A binder for this four-helix bundle protein from Bacteroidota had to cover a chemically mixed site. Aromatic and aliphatic side chains lay among lysines and arginines, while loops offered backbone groups for hydrogen bonding. The problem was to bury the nonpolar surface without stranding polar groups away from water.

Target sequence: MEERSVIKSFRDLEVYQFSFEAAMQIFQMTRNFPKDEMYSLTSQIVRSSRSVPANISEGWAKRKFEGVFKQHLIHALGSCAETTTWLDFAQACEYLENESFEKNRENYKRIGMMLNKLHKRWQSF

Starting sequence of the 79-residue minibinder: DKAERALALDVIAFNINRFVIRMPEDEPFTEEHRKELKEIVRKQLKANGVKDVPYYLDVFEPLLDRYLANLAAIEAAEQ

Structure prediction before any mutation:
């Protein structure tokens, strides 16, 4: 329906926007984690979740080189899987309510699907 | 002239990618989709200040064909 101007920034990518929001939800979620995890589980999940949009933006900057862009998308997929692993640990340690766990797990499933589609179909001209 | 060409090619490339990436994977690309995408490209070329829009719409057509041919080859290799 609404037409957008030519994309001038990675910030215009839907997968960037959603992965940024998902990482903010991870950050907010970890505020309830025990202080003993500050430099362990908390720092790891915050780092991996932020790595997803970071890799998207870095790859976008290099998108004229198709293989380079796609390699960054693969790294972003890896960070999605890593974030899911940290979510599993947080659940097993009982740091999360079931709703928070399921919401964040679904977010990263969706991000992975968006990244897979972008990786498969993107062509640099 | 050179700046306009670079801008127009960027507009074309981005909009082809965005349109096709957003389509469901099991949906074939049809003539109706081509018409819809062409209109999007026309509007985006104008919005970005490209002067010779008819020329770059003629450039768009074979670029779309190449994109679709490449995508079909990728999908066939994965089946």
């Amino acid at each position: 329906m609404e037409e957008r101007s030519v994309i001038k920034s990675f910030r215009d990518l839907e997968v960037y926007q959603f992965s940024f929001e998902a990482a903010m939800q991870i950050f907010q979620m970890t505020r309830n984690f025990p202080k003993d995890e500050m430099y362990s589980l908390t720092s790891q999940i915050v780092r991996s979740s932020r790595s997803v949009p970071a890799n998207i933006s870095e790859g976008w900057a290099k998108r004229k080189f198709e293989g380079v862009f796609k390699q960054h998308l693969i790294h972003a997929l890896g960070s999605c899987a890593e974030t899911t692993t940290w979510l599993d640990f947080a659940q097993a340690c009982e740091y999360l309510e079931n709703e928070s766990f399921e919401k964040n797990r679904e977010n990263y499933k969706r991000i992975g699907m968006m990244l897979n589609k972008l990786h498969k179909r993107w062509q640099s001209f | 002239d050179k700046a306009e060409r670079a801008l127009a090619l960027d507009v074309i490339a981005f909009n082809i990618n965005r349109f096709v990436i957003r389509m469901p994977e099991d949906e074939p690309f049809t003539e109706e989709h081509r018409k819809e995408l062409k209109e999007i490209v026309r509007k985006q070329l104008k919005a970005n200040g490209v002067k010779d829009v008819p020329y770059y719409l003629d450039v768009f057509e074979p670029l779309l064909d190449r994109y679709l041919a490449n995508l079909a080859a990728i999908e066939a290799a994965e089946q």

All structures and binding outcomes described here were computed rather than measured. Each trial made replacements in the parent, the best binder up to that point.

## Trial 1: Tyr67

Threonine was put in place of Tyr67, a helix 3 residue that lay against target Gln123 and Phe125 and hydrogen-bonded to the target backbone at Arg121. The modeled complex suggested looser binding, and the parent stood. Threonine kept a backbone hydrogen bond and packing with Gln123, but was probably too short to reach the other two partners.

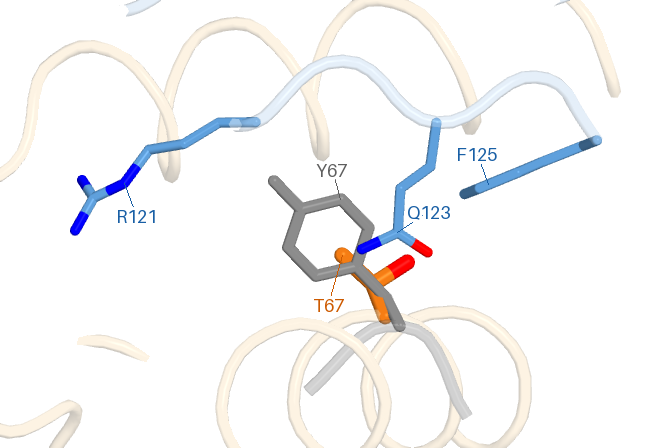
Threonine (orange) in place of Tyr67 (gray), with target Arg121, Gln123 and Phe125 (blue). Here and below, any dashes link polar atoms that lie close in one sampled model; the text counts only contacts that most of the models share.

## Trial 2: Ala13

Glycine went in place of Ala13, which touched target Phe125 from helix 1. With this replacement the design became a tighter predicted binder and the new parent. Glycine only grazed Phe125, and contacts with target Arg4, Ile7 and Leu118 were lost elsewhere, so the contacts did not explain the gain.

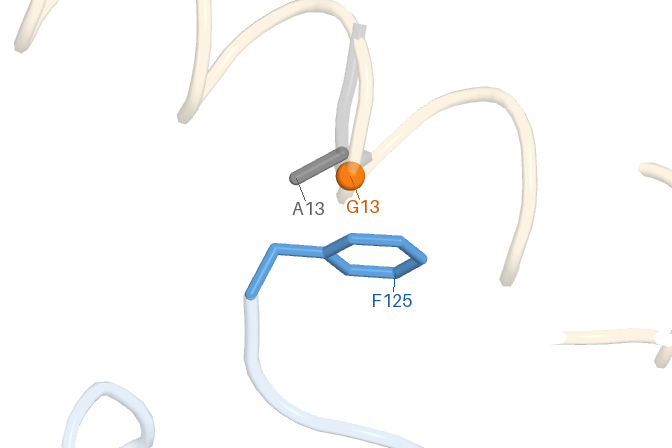
Glycine in place of Ala13, with target Phe125.

## Trial 3: Leu9

Methionine was tried in place of Leu9, a helix 1 residue without lasting target contact. Predicted affinity stayed level, and leucine was retained. Methionine also found no partner, and new polar contacts elsewhere brought no evident benefit.

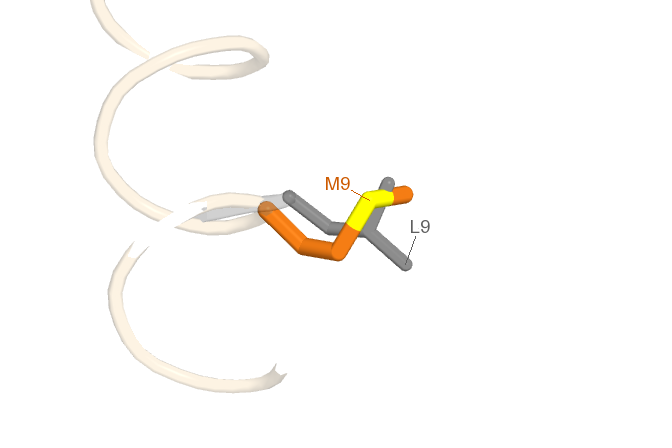
Methionine in place of Leu9, with no target residue close enough to show.

## Trial 4: Tyr67

Aspartate went in place of Tyr67, removing the ring that engaged target Arg121, Gln123 and Phe125. The model indicated far looser binding, so tyrosine stayed. No reliable bound arrangement emerged. A short carboxylate would probably be costly to strip of water and a poor partner for Phe125.

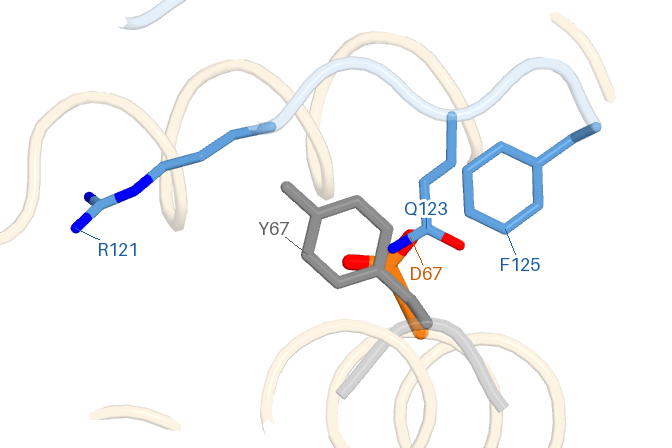
Aspartate in place of Tyr67, with target Arg121, Gln123 and Phe125.

## Trial 5: Leu9 and Arg18

Helix 1 received isoleucine in place of Leu9 and methionine in place of Arg18, neither of which had steadily touched the target. Once both were introduced, the binder was predicted to hold more tightly and became the parent. Ile9 reached target Phe125, while Met18 settled against target Leu13 and Trp122. Added nonpolar burial was the likely reason, although neither replacement could be credited alone.

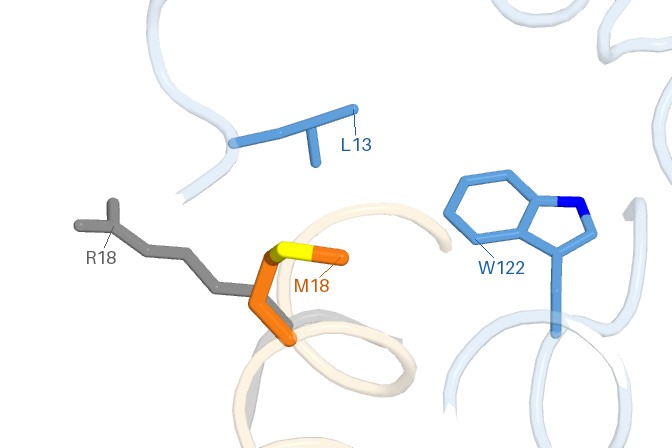
Methionine in place of Arg18, with target Leu13 and Trp122.

## Trial 6: Tyr67

Arginine was put in place of Tyr67, the partner of target Arg121, Gln123 and Phe125. Computed affinity fell sharply, and the parent was kept. Arginine preserved the hydrogen bond to the Arg121 backbone but lost Phe125, as did binder Ile16 and Leu63. That bond apparently could not compensate for bringing a charge into a nonpolar cluster.

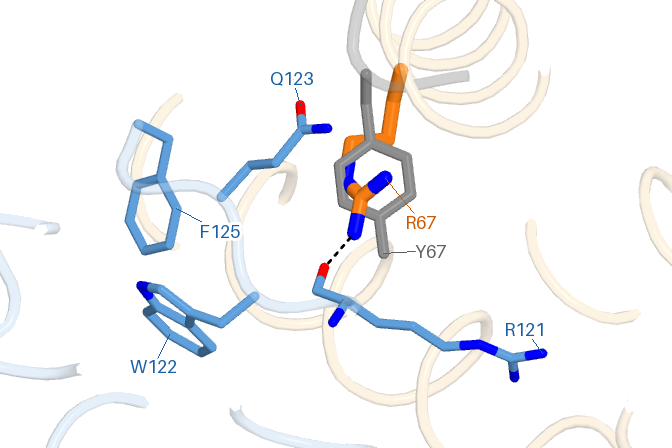
Arginine in place of Tyr67, with target Arg121, Trp122, Gln123 and Phe125.

## Trial 7: Ala47 and Val53

Glutamate went in place of Ala47, which brushed target Glu3 from helix 2, and leucine in place of Val53, which had no steady target partner. The modeled complex suggested little change in binding, and neither was kept. Glu47 brought like charges together near Glu3, perhaps tolerably because water screened them, and Leu53 remained out of contact.

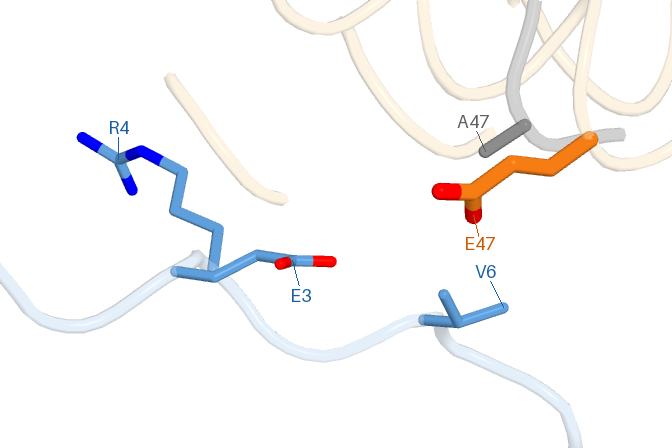
Glutamate in place of Ala47, with target Glu3, Arg4 and Val6.

## Trial 8: Leu63

Phenylalanine was tried in place of Leu63, which rested on target Phe125 from helix 3. The design became neither a tighter nor a weaker predicted binder, so leucine stayed. The new ring also met Phe125, suggesting that either nonpolar side chain sufficed.

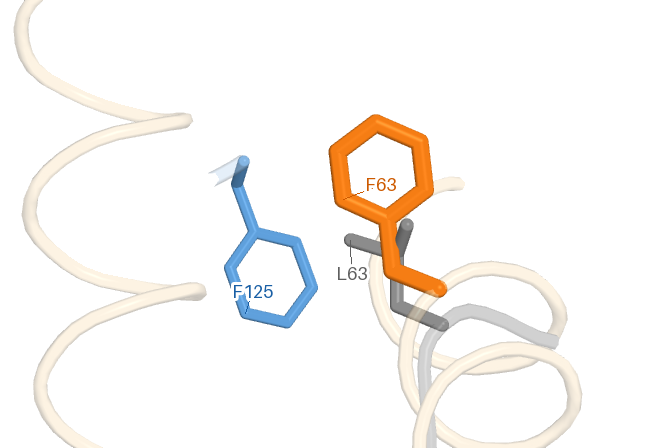
Phenylalanine in place of Leu63, with target Phe125.

## Trial 9: Leu71 and Glu78

Proline went in place of Leu71, which lay against target Arg121, and lysine in place of Glu78, which formed a salt bridge with target Lys120. Predicted affinity dropped steeply, and both were discarded. Neither new residue held a target contact, and binder Asn70 lost its hydrogen bond to target Gln123. Proline may have distorted helix 3 and lysine may have repelled Lys120, but their effects were not separated.

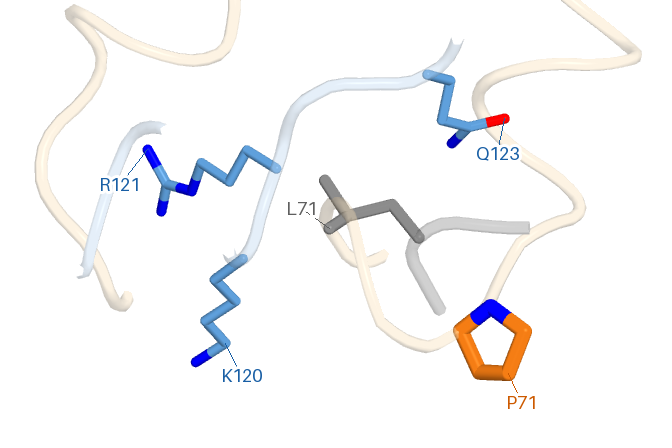
Proline in place of Leu71, with target Lys120, Arg121 and Gln123.

## Trial 10: Ile21

Lysine was put in place of Ile21, which nestled against target Arg121 and Trp122 and made a backbone hydrogen bond with target Lys117. The model pointed to much looser binding, leaving the parent unchanged. The binder could not be placed with confidence, plausibly because a positive charge suited neither the tryptophan ring nor its basic neighbors.

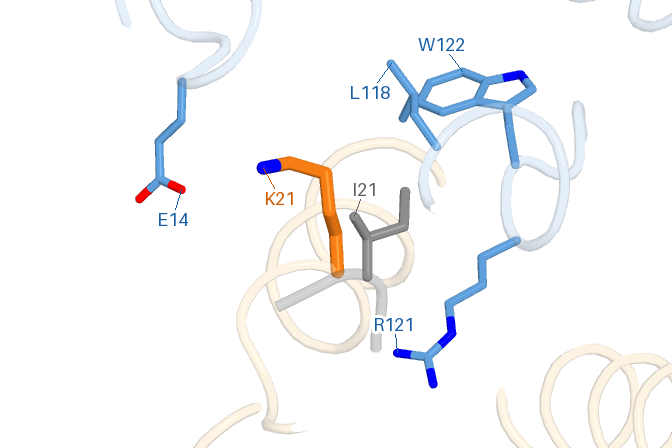
Lysine in place of Ile21, with target Glu14, Leu118, Arg121 and Trp122.

## Trial 11: Glu25

Tryptophan went in place of Glu25, a loop residue that touched target Lys117 and formed a salt bridge with target Lys120. The resulting binder was predicted to be about as tight, and glutamate stayed. Tryptophan lay along both lysines and target Arg121, adding a backbone hydrogen bond to the latter. These contacts may have offset the lost salt bridge.

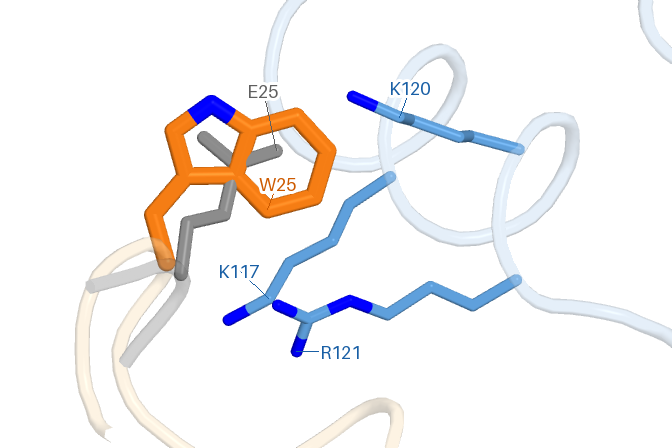
Tryptophan in place of Glu25, with target Lys117, Lys120 and Arg121.

## Trial 12: Phe14

Leucine was tried in place of Phe14, which met target Trp60 from helix 1. Computed affinity rose, and this variant became the parent. Leucine touched both Trp60 and target Ile7. Binder Arg22 gained Ile7 and a hydrogen bond to the target backbone at Ser5, although binder Met18 left target Trp122. The smaller side chain may have let the target's N-terminal loop fit more closely.

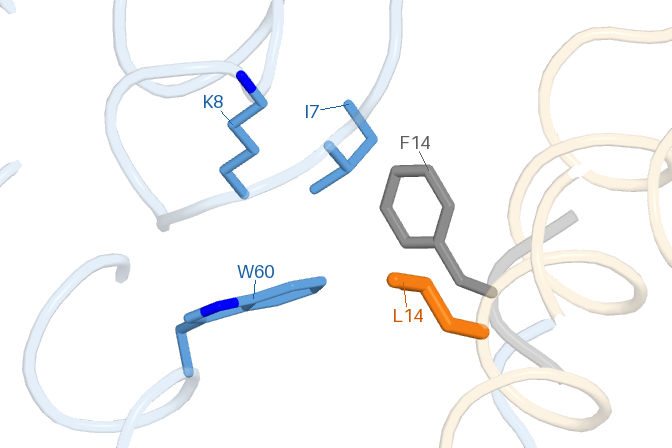
Leucine in place of Phe14, with target Ile7, Lys8 and Trp60.

## Trial 13: Glu36

Valine went in place of Glu36, a helix 2 residue with no persistent target contact. The modeled complex suggested essentially unchanged binding, and the parent stood. Valine likewise stayed off the interface, and a new salt bridge between binder Asp10 and target Lys64 apparently added little.

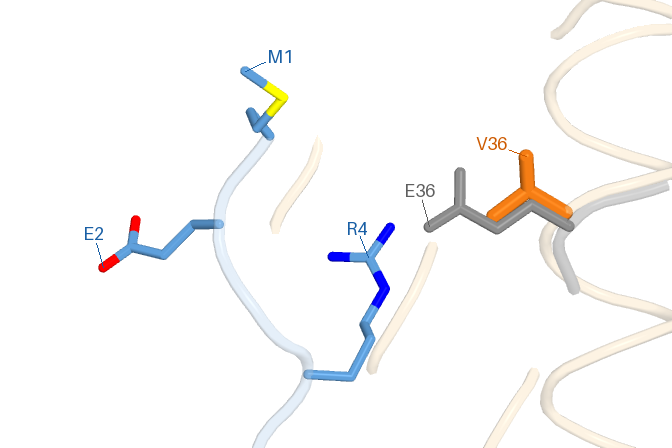
Valine in place of Glu36, with target Met1, Glu2 and Arg4.

## Trial 14: Leu63 and Tyr67

This trial put tyrosine in place of Leu63 and phenylalanine in place of Tyr67. Both old residues touched target Phe125, and Tyr67 also engaged target Arg121 and Gln123. The design became a weaker predicted binder and was set aside. Both rings met Phe125, but Phe67 lacked the hydroxyl that had bonded to the Arg121 backbone. That loss was a plausible cause, though Tyr63 could have contributed.

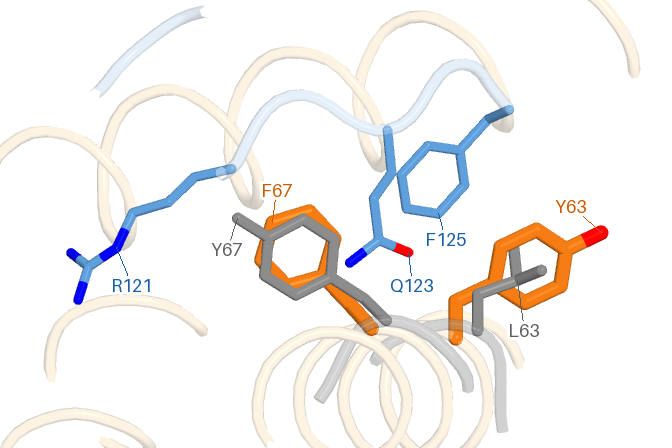
Phenylalanine in place of Tyr67 and tyrosine in place of Leu63, with target Arg121, Gln123 and Phe125.

## Trial 15: Phe19 and Tyr67

Tyrosine went in place of Phe19, which skimmed target Arg4, and glycine in place of Tyr67, which spanned target Arg121, Gln123 and Phe125. Predicted affinity fell, and neither was kept. Tyr19 leaned on Arg4, but Gly67 retained only the backbone hydrogen bond with Gln123, and binder Ile9 lost Phe125. These losses probably outweighed any gain at Arg4.

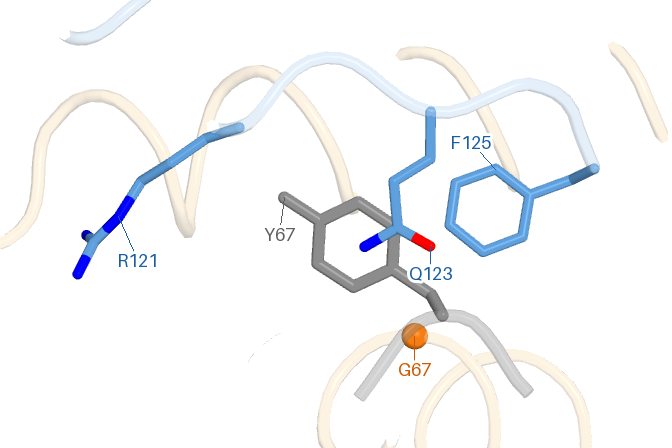
Glycine in place of Tyr67, with target Arg121, Gln123 and Phe125.

## Trial 16: Phe19 and Pro24

Glutamate was put in place of Phe19, in glancing contact with target Arg4, and tyrosine in place of Pro24, which brushed target Lys117 and Arg121. The modeled complex suggested far looser binding, so the parent remained. Glu19 formed a salt bridge with Arg4, while Tyr24 scarcely reached Arg121. Binder Ile21 and Arg22 lost target Trp122 and Ile7, respectively. Either replacement may have unsettled the end of helix 1 and the following loop.

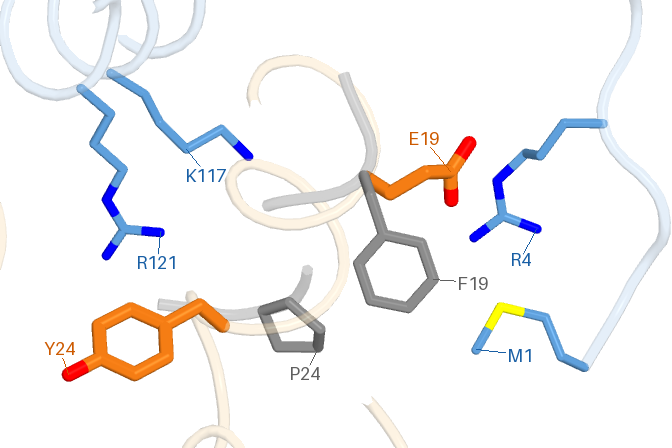
Glutamate in place of Phe19 and tyrosine in place of Pro24, with target Met1, Arg4, Lys117 and Arg121.

## Trial 17: Arg66 and Glu78

Leucine went in place of Arg66, which grazed target Gln123, and tryptophan in place of Glu78, the salt-bridge partner of target Lys120. With both introduced, the binder was predicted to be weaker and was not retained. Neither new residue engaged the target, and binder Ile9 lost target Phe125. The broken salt bridge was a likely contributor, though it was not tested alone.

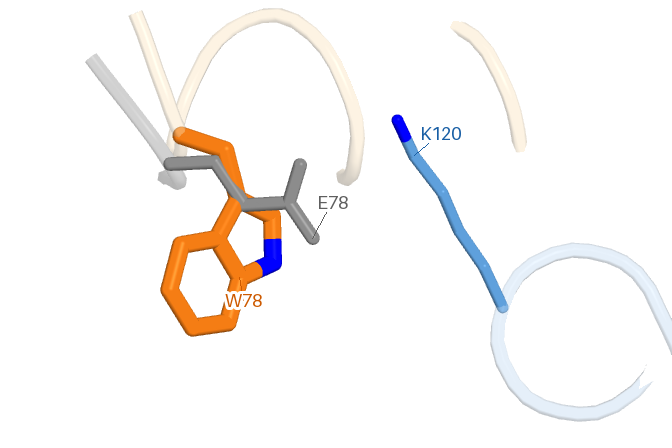
Tryptophan in place of Glu78, with target Lys120.

## What the target favored

The best design carried isoleucine in place of Leu9, glycine in place of Ala13, leucine in place of Phe14 and methionine in place of Arg18. It was predicted to bind far better than the start, through a confidently modeled interface.

Final sequence: DKAERALAIDVIGLNINMFVIRMPEDEPFTEEHRKELKEIVRKQLKANGVKDVPYYLDVFEPLLDRYLANLAAIEAAEQ

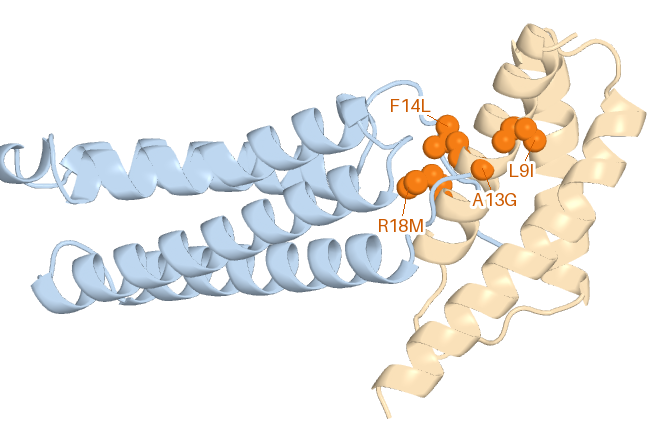
The final complex, with the target pale blue, the binder pale orange and side chains differing from the start as orange spheres.

The predictions favored a largely nonpolar face on binder helix 1: Ile9 and Ile16 against target Phe125, Leu14 and Met18 over target Ile7, Leu13 and Trp60, and Ile21 against target Leu118, Arg121 and Trp122. Glycine was preferred to alanine at position 13 for unclear reasons. Binder Asn17, Arg22 and Asn70 supplied hydrogen bonds but were never varied.

On helix 3, they favored tyrosine at position 67, offering a ring to target Phe125 and a hydroxyl to the target backbone at Arg121. Position 63 accepted leucine or phenylalanine. The clearest things to avoid were charge at position 67 and lysine at position 21, followed by shortening Tyr67. Paired replacements argued more tentatively for keeping Phe19 and Pro24, avoiding proline at position 71, and leaving glutamate at position 78 opposite target Lys120.